# Substitutions in a nanobody against a cytochrome c domain-containing protein

The target is a cytochrome c domain-containing protein from *Pseudoxanthomonas winnipegensis*.

Target sequence: MVSDRAGVRASAMAPPPSGGGVGAQTPSSSSRSARHRMPGVLAFLLLASPAVGASGQAADTVPFTAQQSAQGARVYAQHCAACHGQQLEGFSGPVLAGPAFYGRDMGVPLHATFQYMARDMPVGRPGSLRREDYAALMALILEKNGYPAGDVTLDYDTALHADAPLYFHRP

Starting nanobody, numbered sequentially along the chain: DVQLQASGGGSVQAGGSLRLSCVASQNISRFSLMGWYRQVPGSQRERVALIMGSVTDYAGSVEGRFTISRDNAKNSIYLQMNNLKPEDSAVYYCRAVSGRNYWGQGTQVTVSS

Predicted starting complex, target first:
Amino acid sequence: MVSDRAGVRASAMAPPPSGGGVGAQTPSSSSRSARHRMPGVLAFLLLASPAVGASGQAADTVPFTAQQSAQGARVYAQHCAACHGQQLEGFSGPVLAGPAFYGRDMGVPLHATFQYMARDMPVGRPGSLRREDYAALMALILEKNGYPAGDVTLDYDTALHADAPLYFHRP
Amino acid sequence: DVQLQASGGGSVQAGGSLRLSCVASQNISRFSLMGWYRQVPGSQRERVALIMGSVTDYAGSVEGRFTISRDNAKNSIYLQMNNLKPEDSAVYYCRAVSGRNYWGQGTQVTVSS
């Protein structure tokens, strides 16, 4: 089989048996209970250590702005849509957003996809776009996959090293 | 349409090596992503290694010990596994993406201490 031009008719193969459980950890303030009386000690430092949760939710956030995503949309229309579809749905190139994109359990880090895009895309002119345009394209992909926009720009070097998983967020 | 056949699993002693192979029924140059995943009974399937064009990526637990590679002429990807540890014991699955996700049948790797 040669080209997968229409991609959209393909029934996705069911993934192998999944343990699918996403460990959403709610931070809980458990630091409140256990202060018992200490007899007369000038305890040098009674540190109520805040529970610092290194949570996967913090690792899932990626900085980018809505303006970056809008710039990404313009760059995408000019250089990417012919292969990847007008709505990132895939055509001759793979899907870039939506339910047929990566699941969280696939463990694809953002930097791996960004490096591939920045080095090898567009096909025929690999690596030919400006650095800010590659970052803007990643911002578009993030926004179309349900990542929240914010006030901090995603720069090229941050994207090259970002360990956050890249996946479609169900609404 | 696309079939992936994984092979090369087996039993080895800790510290040993194995090489897994995954042969596709079609030209693999068309896949944007291929990779290896593994699953221990009772656990979720986890990423081991990915290859996207010339970019490779590894799970932290295998980095430095495992190497993913691709041979387009043979329509194959490989996983060279060195310095194997008992915690590497799992069923290993290959995966390919081209608009759709394709999975191979697993191949068992068993590492005894």
């Amino acid at each position: 089989m040669v080209s997968d031009r229409a991609g959209v008719r393909a029934s996705a193969m069911a993934p192998p048996p999944s343990g699918g459980g996403v460990g959403a950890q709610t931070p809980s303030s458990s630091s409140r209970s256990a202060r018992h009386r200490m007899p007369g000690v000038l305890a040098f430092l009674l540190l109520a250590s805040p529970a610092v949760g290194a949570s996967g939710q913090a690792a899932d956030t990626v900085p980018f702005t809505a303006q970056q995503s809008a710039q990404g949309a313009r760059v995408y229309a000019q250089h990417c849509a012919a292969c990847h579809g007008q709505q990132l749905e895939g055509f001759s190139g793979p899907v870039l957003a939506g339910p047929a994109f990566y699941g969280r359990d696939m463990g694809v880090p953002l930097h791996a996809t960004f490096q591939y895009m920045a080095r090898d895309m567009p096909v025929g002119r690999p690596g030919s776009l400006r650095r800010e345009d590659y970052a803007a394209l990643m911002a578009l992909i993030l926004e179309k996959n349900g990542y929240p926009a914010g006030d901090v720009t995603l720069d090229y070097d941050t994207a090259l090293h970002a360990d956050a998983p890249l996946y479609f967020h169900r609404p | 349409d696309v079939q992936l056949q994984a092979s090369g699993g087996g039993s080895v002693q800790a510290g040993g090596s194995l090489r897994l192979s995954c042969v596709a029924s079609q030209n693999i140059s068309r896949f944007s992503l291929m990779g290896w995943y593994r699953q221990v009974p009772g656990s979720q399937r986890e990423r081991v290694a990915l290859i996207m064009g010339s970019v490779t990526d590894y799970a932290g637990s295998v980095e430095g010990r495992f190497t993913i590679s691709r041979d387009n002429a043979k329509n194959s990807i490989y996983l060279q596994m060195n310095n194997l540890k008992p915690e590497d014991s799992a069923v290993y699955y290959c995966r390919a993406v081209s608009g759709r996700n394709y999975w191979g049948q697993g191949t068992q790797v068993t590492v005894s201490s």

All structures and binding effects described here are computed predictions, not experimental measurements.

## Met52→Leu/Ser98→Phe

The Met52→Leu/Ser98→Phe mutant comes out ahead of the starting design in the prediction. In CDR2, Met52 lies against the target's helical residues Ala112, Thr113 and Tyr116, and the shorter, branched leucine keeps Thr113 and Tyr116. Position 98, in CDR3, has no stable contact as either serine or phenylalanine. The nanobody adopts a different pose, and the local contacts do not explain the gain. Both substitutions are carried forward.

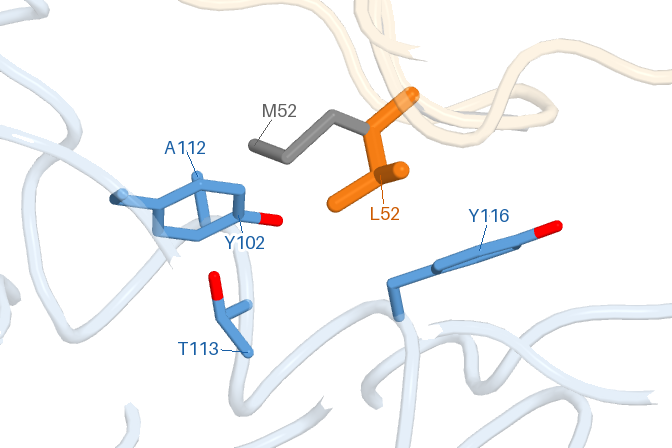
Met52→Leu, with the old side chain in gray, the new one in orange, and target Tyr102, Ala112, Thr113 and Tyr116 in blue. Throughout, dashed lines are the polar contacts of just the one model drawn; only those that persist from model to model count as bonds in the text.

## Asn101→Ser

Asn101→Ser has a positive predicted effect and is kept. This CDR3 asparagine only grazes target Met106, and serine has no lasting contact. As the pose shifts, binder Phe31 meets target Met121 and Val123, while binder Ser32 and Leu33 leave target Pro94 and Val108, respectively. The benefit is probably indirect, arising from how the loops settle.

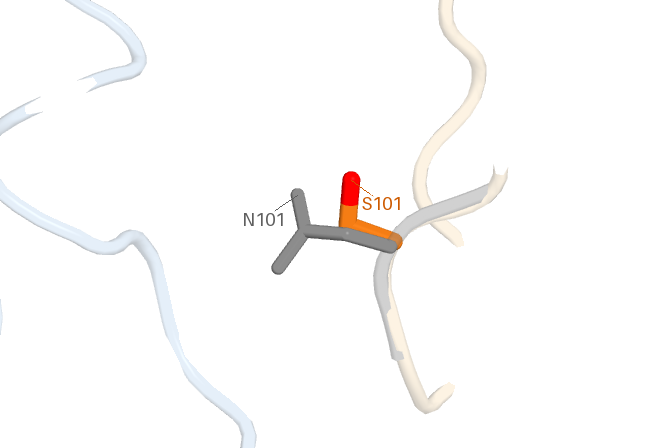
Asn101→Ser, with no target residue near enough to draw.

## Gly99→Asn

With Gly99→Asn, the nanobody comes out ahead in the prediction, and this becomes the best design so far. Glycine brushes target Ala100, and asparagine adds only a light touch on Val95. More happens around it: binder Leu33 regains target Val108, binder Val97 meets target Tyr102, and binder Phe98 reaches target Gly93. Replacing a flexible glycine may favor a CDR3 shape that fits these target loops.

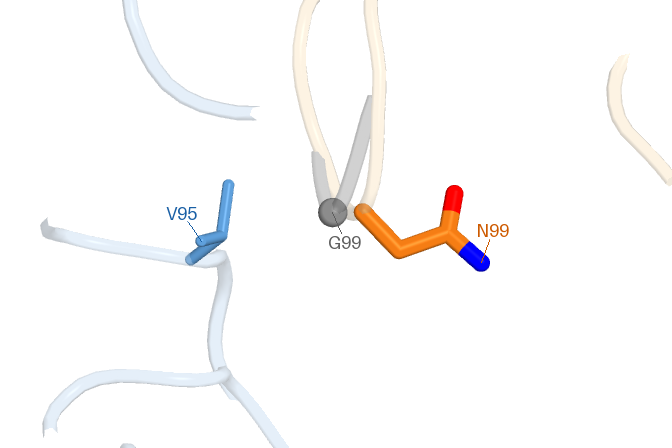
Gly99→Asn beside target Val95.

## Leu33→Arg/Asp57→Gly

The predicted effect of Leu33→Arg/Asp57→Gly is strongly negative. Beforehand, Leu33 in CDR1 nestles among target Tyr102, Met106 and Val108, and Asp57 in CDR2 rests on target Pro109. The mutant cannot be placed reliably, so its contacts are unknown. Pushing a charge into a hydrophobic patch is a plausible cause, though losing the aspartate side chain may also matter.

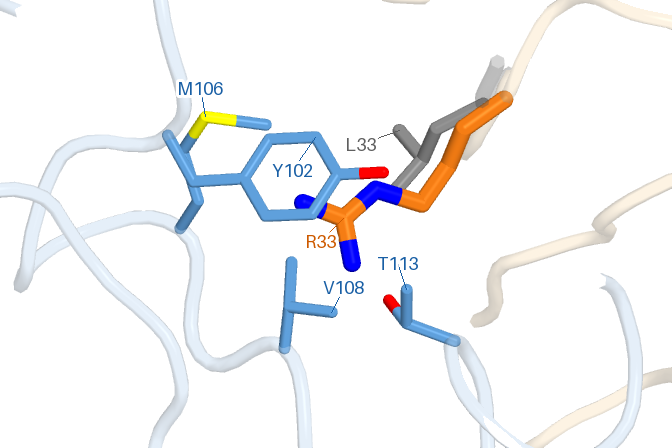
Leu33→Arg laid onto the earlier pose, with target Tyr102, Met106, Val108 and Thr113.

## Ser32→Phe/Arg100→Gly

Ser32→Phe/Arg100→Gly leaves the prediction about level and is not adopted. In CDR1, Ser32 contacts target Pro94, and phenylalanine extends this to target Tyr102 and Tyr116. CDR3 position 100 skims target Ala100 either way. Binder Asn99 gains target Pro94 and Val95, but binder Val97 loses target Tyr102, so gains and losses may cancel.

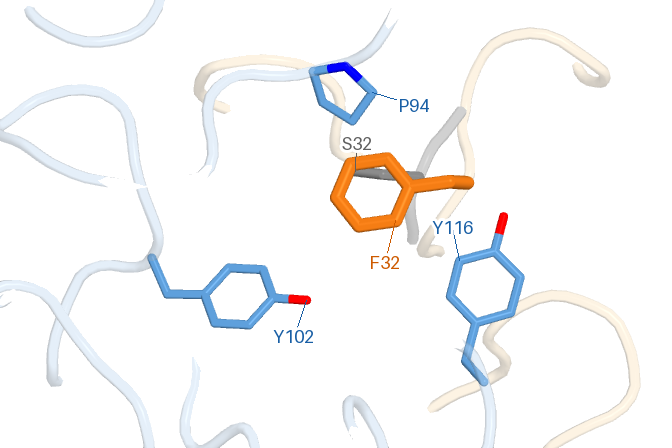
Ser32→Phe with target Pro94, Tyr102 and Tyr116.

## Phe98→Leu

Phe98→Leu comes out behind in the prediction. In the best design so far, Phe98 lies along target Ser92, Gly93 and Pro94, and its backbone hydrogen-bonds to that of target Val95. Leucine holds none of these contacts. A flat ring probably suits this glycine and proline surface better than a branched chain does. New hydrogen bonding between binder Ser54 and target Asp120 does not compensate.

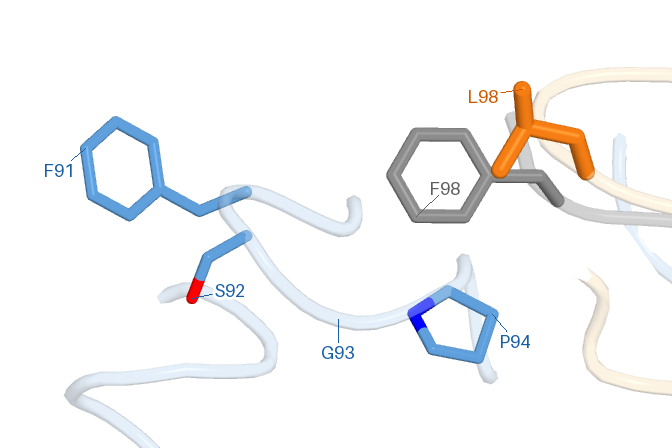
Phe98→Leu beside target Phe91, Ser92, Gly93 and Pro94.

## Leu33→Gln/Leu50→Glu

The prediction puts Leu33→Gln/Leu50→Glu far behind. Gln33 hydrogen-bonds to target Tyr102 and still meets Val108, but gives up Met106. In CDR2, Leu50 sits against target Val108, which glutamate hardly reaches. Binder Arg47 also loses its hold on target Gly107, and binder Val55 leaves target Ala112. Polar groups are costly to strip of water, and this largely nonpolar patch probably offers too little in return.

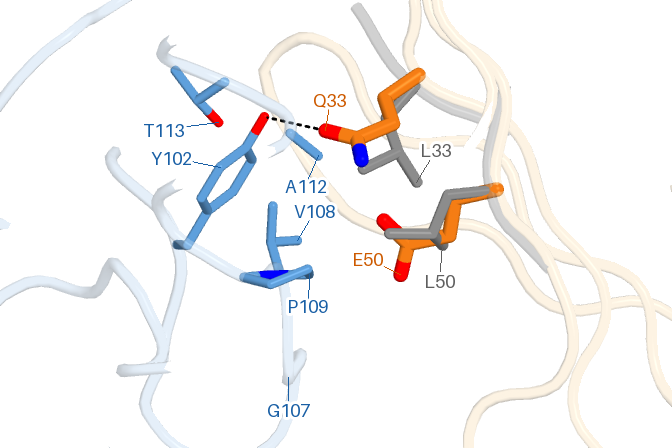
Leu33→Gln/Leu50→Glu with target residues including Tyr102, Gly107, Val108 and Pro109.

## Leu33→Ile/Ser54→Arg

Leu33→Ile/Ser54→Arg has a large negative predicted effect. Isoleucine, branching closer to the backbone, keeps target Tyr102 and Val108 but misses Met106. In CDR2, Ser54 only brushes target Arg119 and Asp120, whereas arginine presses against Arg119, bringing like charges together. The binder's Tyr37 and Arg47 lose their hydrogen bonds to the target backbone at Met106 and Gly107. Poorer shape, repulsion or both could be responsible.

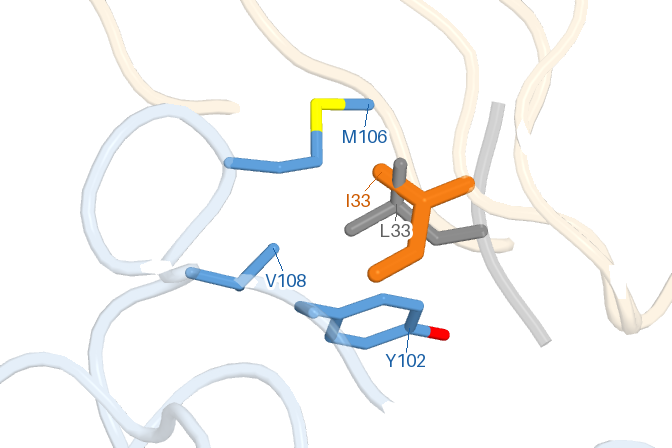
Leu33→Ile among target Tyr102, Met106 and Val108.

## Leu52→Phe/Ser54→Tyr

The Leu52→Phe/Ser54→Tyr mutant falls far behind in the prediction. Phe52 contacts target Ala112, Thr113 and Tyr116, as leucine does in the best design so far. Tyr54 goes well beyond serine's light touch, meeting target Met13, Tyr116, Arg119 and Asp120 and hydrogen-bonding to the last. These contacts do not explain the loss, although the different pose suggests that the added bulk is hard to fit in the previous arrangement.

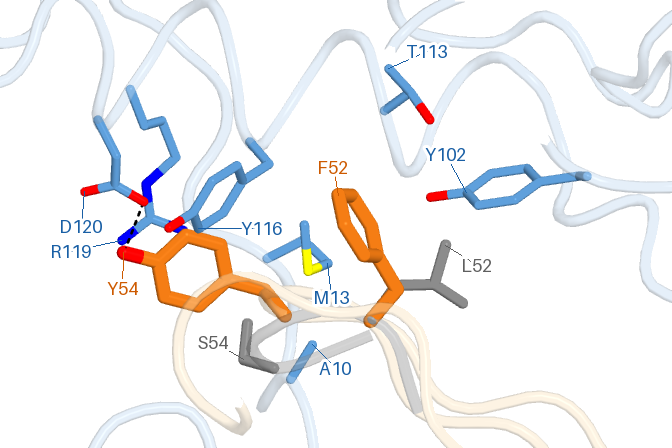
Leu52→Phe/Ser54→Tyr with target residues including Met13, Thr113, Tyr116, Arg119 and Asp120.

## Gly53→Phe

For Gly53→Phe, the predicted effect is strongly negative. This CDR2 glycine lies just within reach of target Tyr116 and Asp120. Phenylalanine settles against Tyr116, but the nanobody binds in a different pose. The loop may need glycine's small size or backbone freedom to sit against the helix.

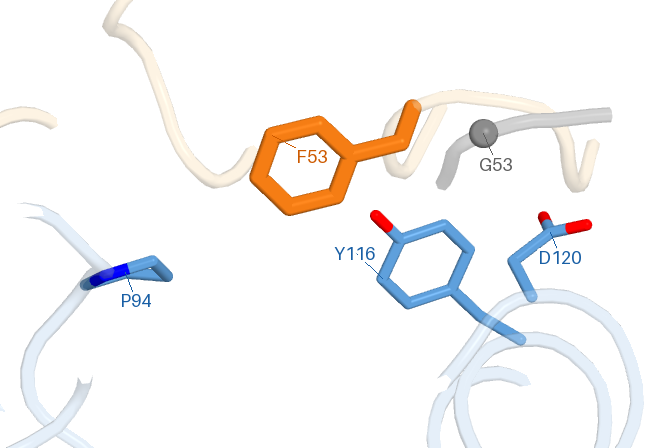
Gly53→Phe with target Pro94, Tyr116 and Asp120.

## Leu50→Met/Gly53→Phe

Leu50→Met/Gly53→Phe comes out far behind in the prediction. Methionine keeps leucine's contact with target Val108 and adds Pro109, while Phe53 again meets target Tyr116 in a changed pose. Gly53→Phe causes a large loss alone, so this result says little about methionine except that it offers no rescue.

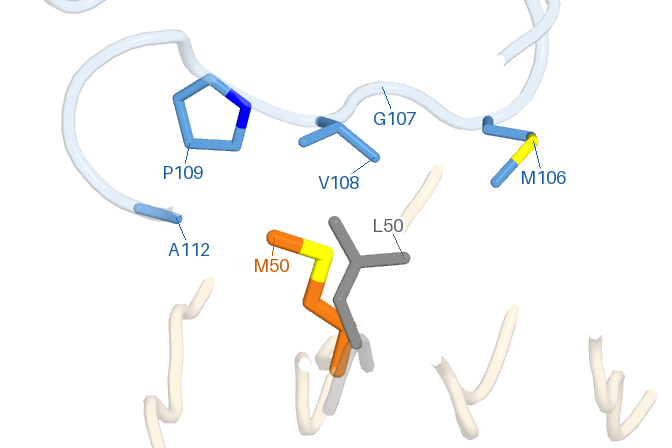
Leu50→Met with target Met106, Gly107, Val108, Pro109 and Ala112.

## Ser54→Met

Ser54→Met makes little difference to the prediction, so serine stays. Its glancing contacts with target Arg119 and Asp120 give way to methionine lying along Arg119. The position apparently tolerates a longer side chain that is flexible and uncharged, without benefiting from it.

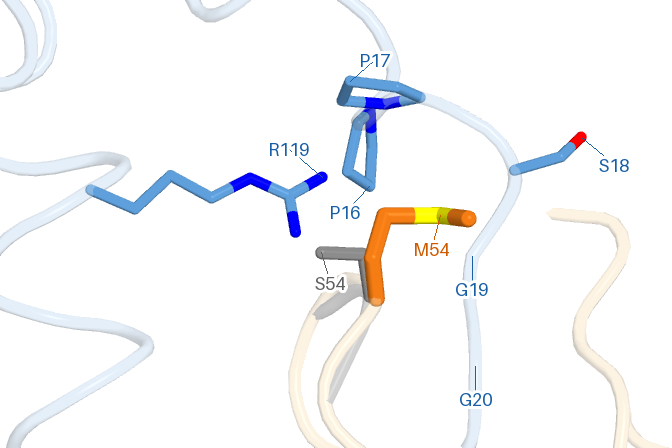
Ser54→Met with target Arg119 and the stretch from Pro16 to Gly20.

## Ser32→Asn/Arg100→Asn

The predicted effect of Ser32→Asn/Arg100→Asn is roughly neutral, and the pair is not kept. Asn32 retains serine's contact with target Pro94, while Asn100 loses the faint one with target Ala100. Binder Ser54 gains hydrogen bonds to target Asp120, and binder Asn99 closes on target Val95. Perhaps offsetting this, binder Leu33 and Val97 part from target Val108 and Tyr102, respectively.

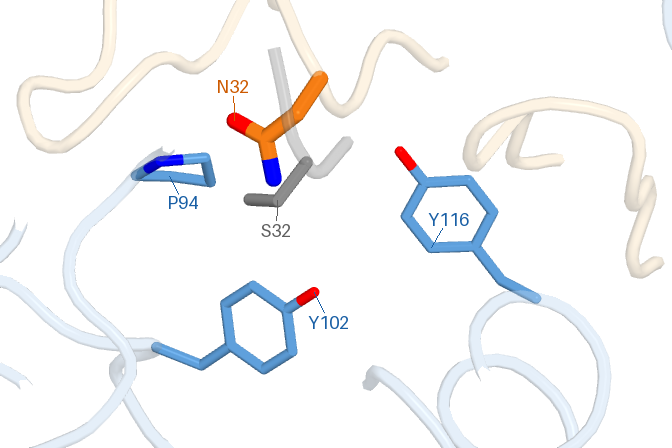
Ser32→Asn with target Pro94, Tyr102 and Tyr116.

## Ser32→Thr/Ser101→Tyr

Ser32→Thr/Ser101→Tyr ends up behind in the prediction. Tyr101 reaches target Met106, which serine does not, but Thr32 loses target Pro94, and binder Phe98 comes away from target Gly93 and Pro94. Releasing that loop seems to outweigh the new contact, though either substitution could be the cause.

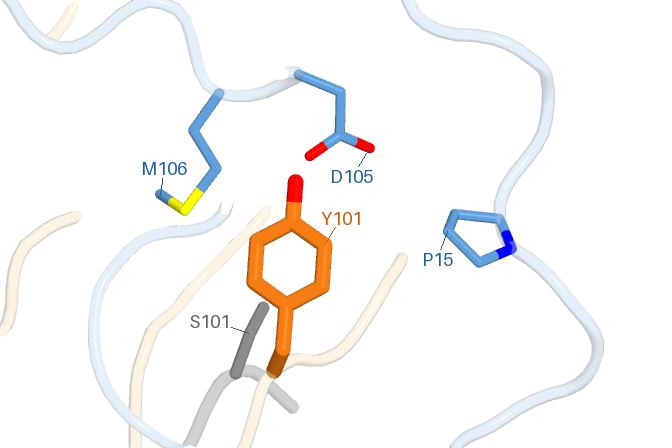
Ser101→Tyr with target Pro15, Asp105 and Met106.

## Gly53→Asp/Val97→Leu

Together, Gly53→Asp/Val97→Leu have a large negative predicted effect. Unlike glycine, Asp53 rests firmly on target Tyr116 and forms a salt bridge with Arg119, but it also approaches the like charge of target Asp120. In CDR3, Leu97 keeps valine's contact with target Tyr102 and loses Met106. Binder Phe31 gains target Tyr116, while binder Leu33 leaves target Val108 and binder Phe98 leaves target Gly93 and Pro94. The result fits a preference for glycine at 53, although Leu97 may share the blame.

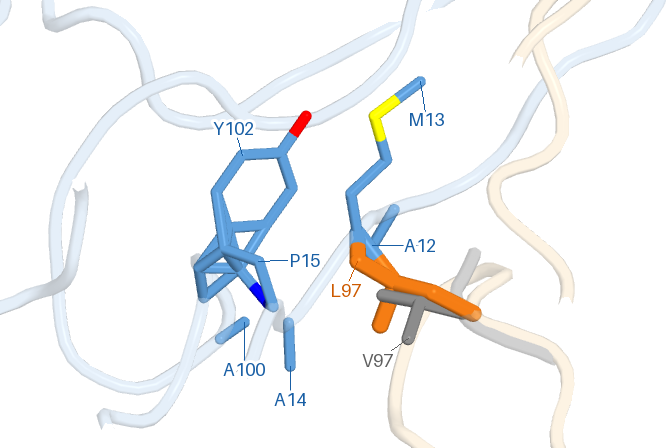
Val97→Leu with target Ala100, Tyr102 and the stretch from Ala12 to Pro15.

## Met34→Leu/Arg100→Asn

Met34→Leu/Arg100→Asn comes out ahead in the prediction, and both substitutions join the best design so far. CDR1 position 34 has no persistent target contact before or after, and Asn100 drops arginine's slight touch on target Ala100. In the shifted pose, binder Ser54 hydrogen-bonds to target Asp120, and binder Asp57 replaces Val55 against target Ala112. Binder Leu33 and Arg47 lose packing with target Val108 and Gly107.

Asn100 and the Ser54 hydrogen bonds also occur in the neutral Ser32→Asn/Arg100→Asn mutant. Leu34 may therefore help from within the nanobody, but it is never tested alone.

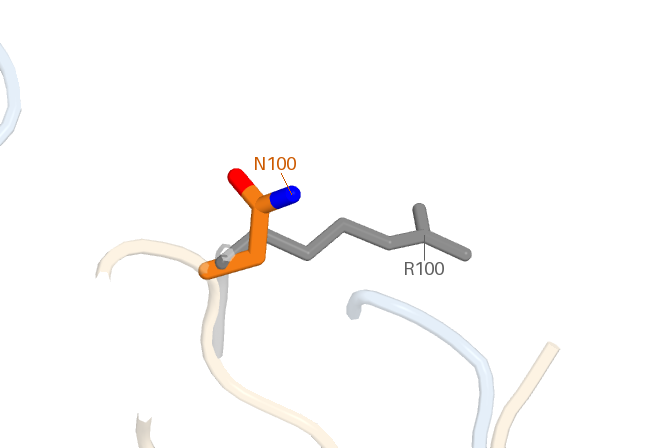
Arg100→Asn, with no target residue close enough to show.

## Ser32→Trp/Tyr102→Asn

The predicted effect of Ser32→Trp/Tyr102→Asn is negative. Tryptophan keeps serine's contact with target Pro94 and spreads onto target Tyr102 and Met106. The binder's own Tyr102, in CDR3, grazes target Ala10, a contact that asparagine lacks. Binder Asn99 also loses its packing against target Val95. Either the bulky indole or the missing tyrosine could be unsettling CDR3.

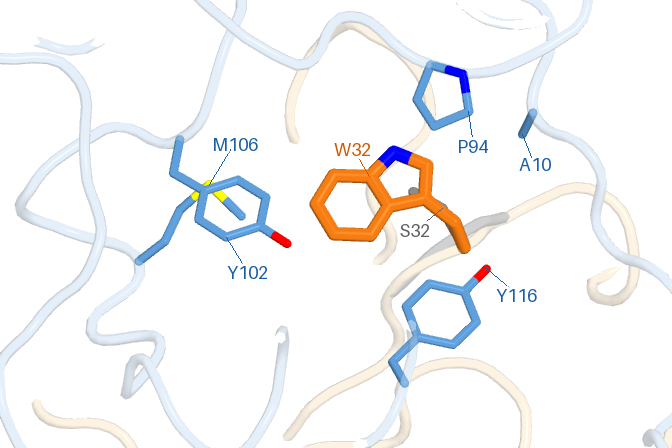
Ser32→Trp with target Ala10, Pro94, Tyr102, Met106 and Tyr116.

## Phe98→Ser

Phe98→Ser, which restores the starting residue, lands far behind in the prediction. The ring's contacts with target Gly93 and Pro94 disappear, and serine forms no stable replacement. Neighboring binder Asn99 loses both its packing against target Val95 and its hydrogen bond to that residue's backbone. Together with the leucine mutant, this suggests that Phe98 now anchors CDR3 on the target loop.

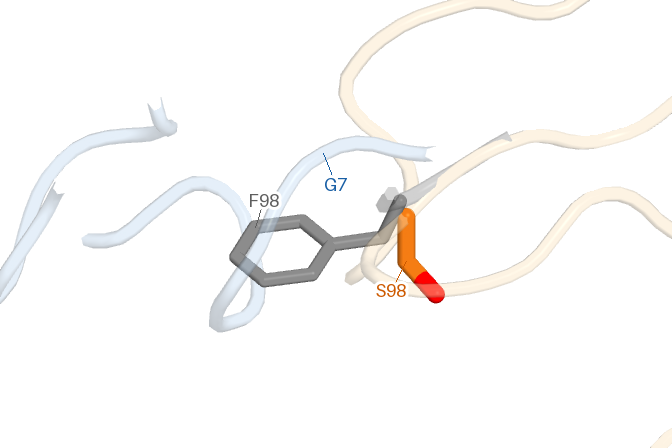
Phe98→Ser with target Gly7.

## The resulting design

The overall best design carries Met34→Leu/Met52→Leu/Ser98→Phe/Gly99→Asn/Arg100→Asn/Asn101→Ser. It comes out far ahead of the starting nanobody in the prediction, with a confidently modelled interface.

Final sequence: DVQLQASGGGSVQAGGSLRLSCVASQNISRFSLLGWYRQVPGSQRERVALILGSVTDYAGSVEGRFTISRDNAKNSIYLQMNNLKPEDSAVYYCRAVFNNSYWGQGTQVTVSS

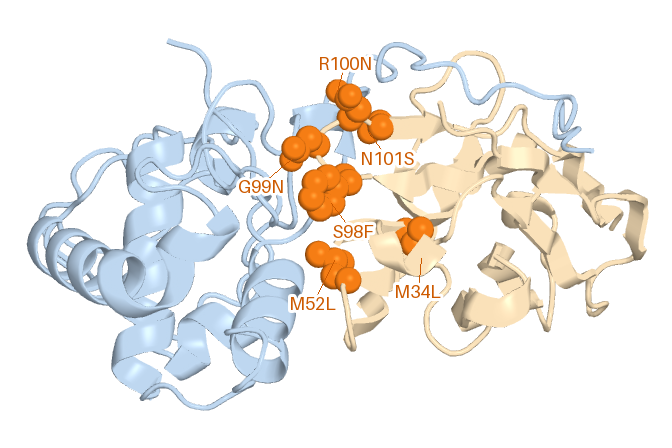
The whole final complex, with the target in pale blue, the binder in pale orange and the side chains that differ from the start as orange spheres.

## What this target wants from a binder

Against the target's Tyr102, Met106 and Val108 patch, the predictions favor nonpolar side chains: binder Leu33, Leu50 and Val97. Polar contacts surround them, with framework Tyr37 and Arg47 bonding to the target backbone at Met106 and Gly107, and binder Arg95 forming a salt bridge with target Asp105. Every mutant that replaces Leu33 fares much worse, although each carries another substitution.

On the target loop from Gly93 to Val95, they favor the aromatic ring of binder Phe98 over leucine or serine, with Asn99 beside it to bond to the target backbone. Serine is enough at binder position 32, where mutants with larger residues bring no predicted gain.

Along the target helix, they favor a compact CDR2: Leu52 and Val55 against target Tyr116, glycine at 53, Ser54 bonding to target Asp120, and Asp57 bonding to target His111. They argue against adding a side chain at 53 and, less certainly, against paired aromatics at 52 and 54, positive charge beside target Arg119, and polar replacements at 33 and 50. Extra contacts alone are a poor guide to predicted binding, especially when the pose moves and existing ones are lost.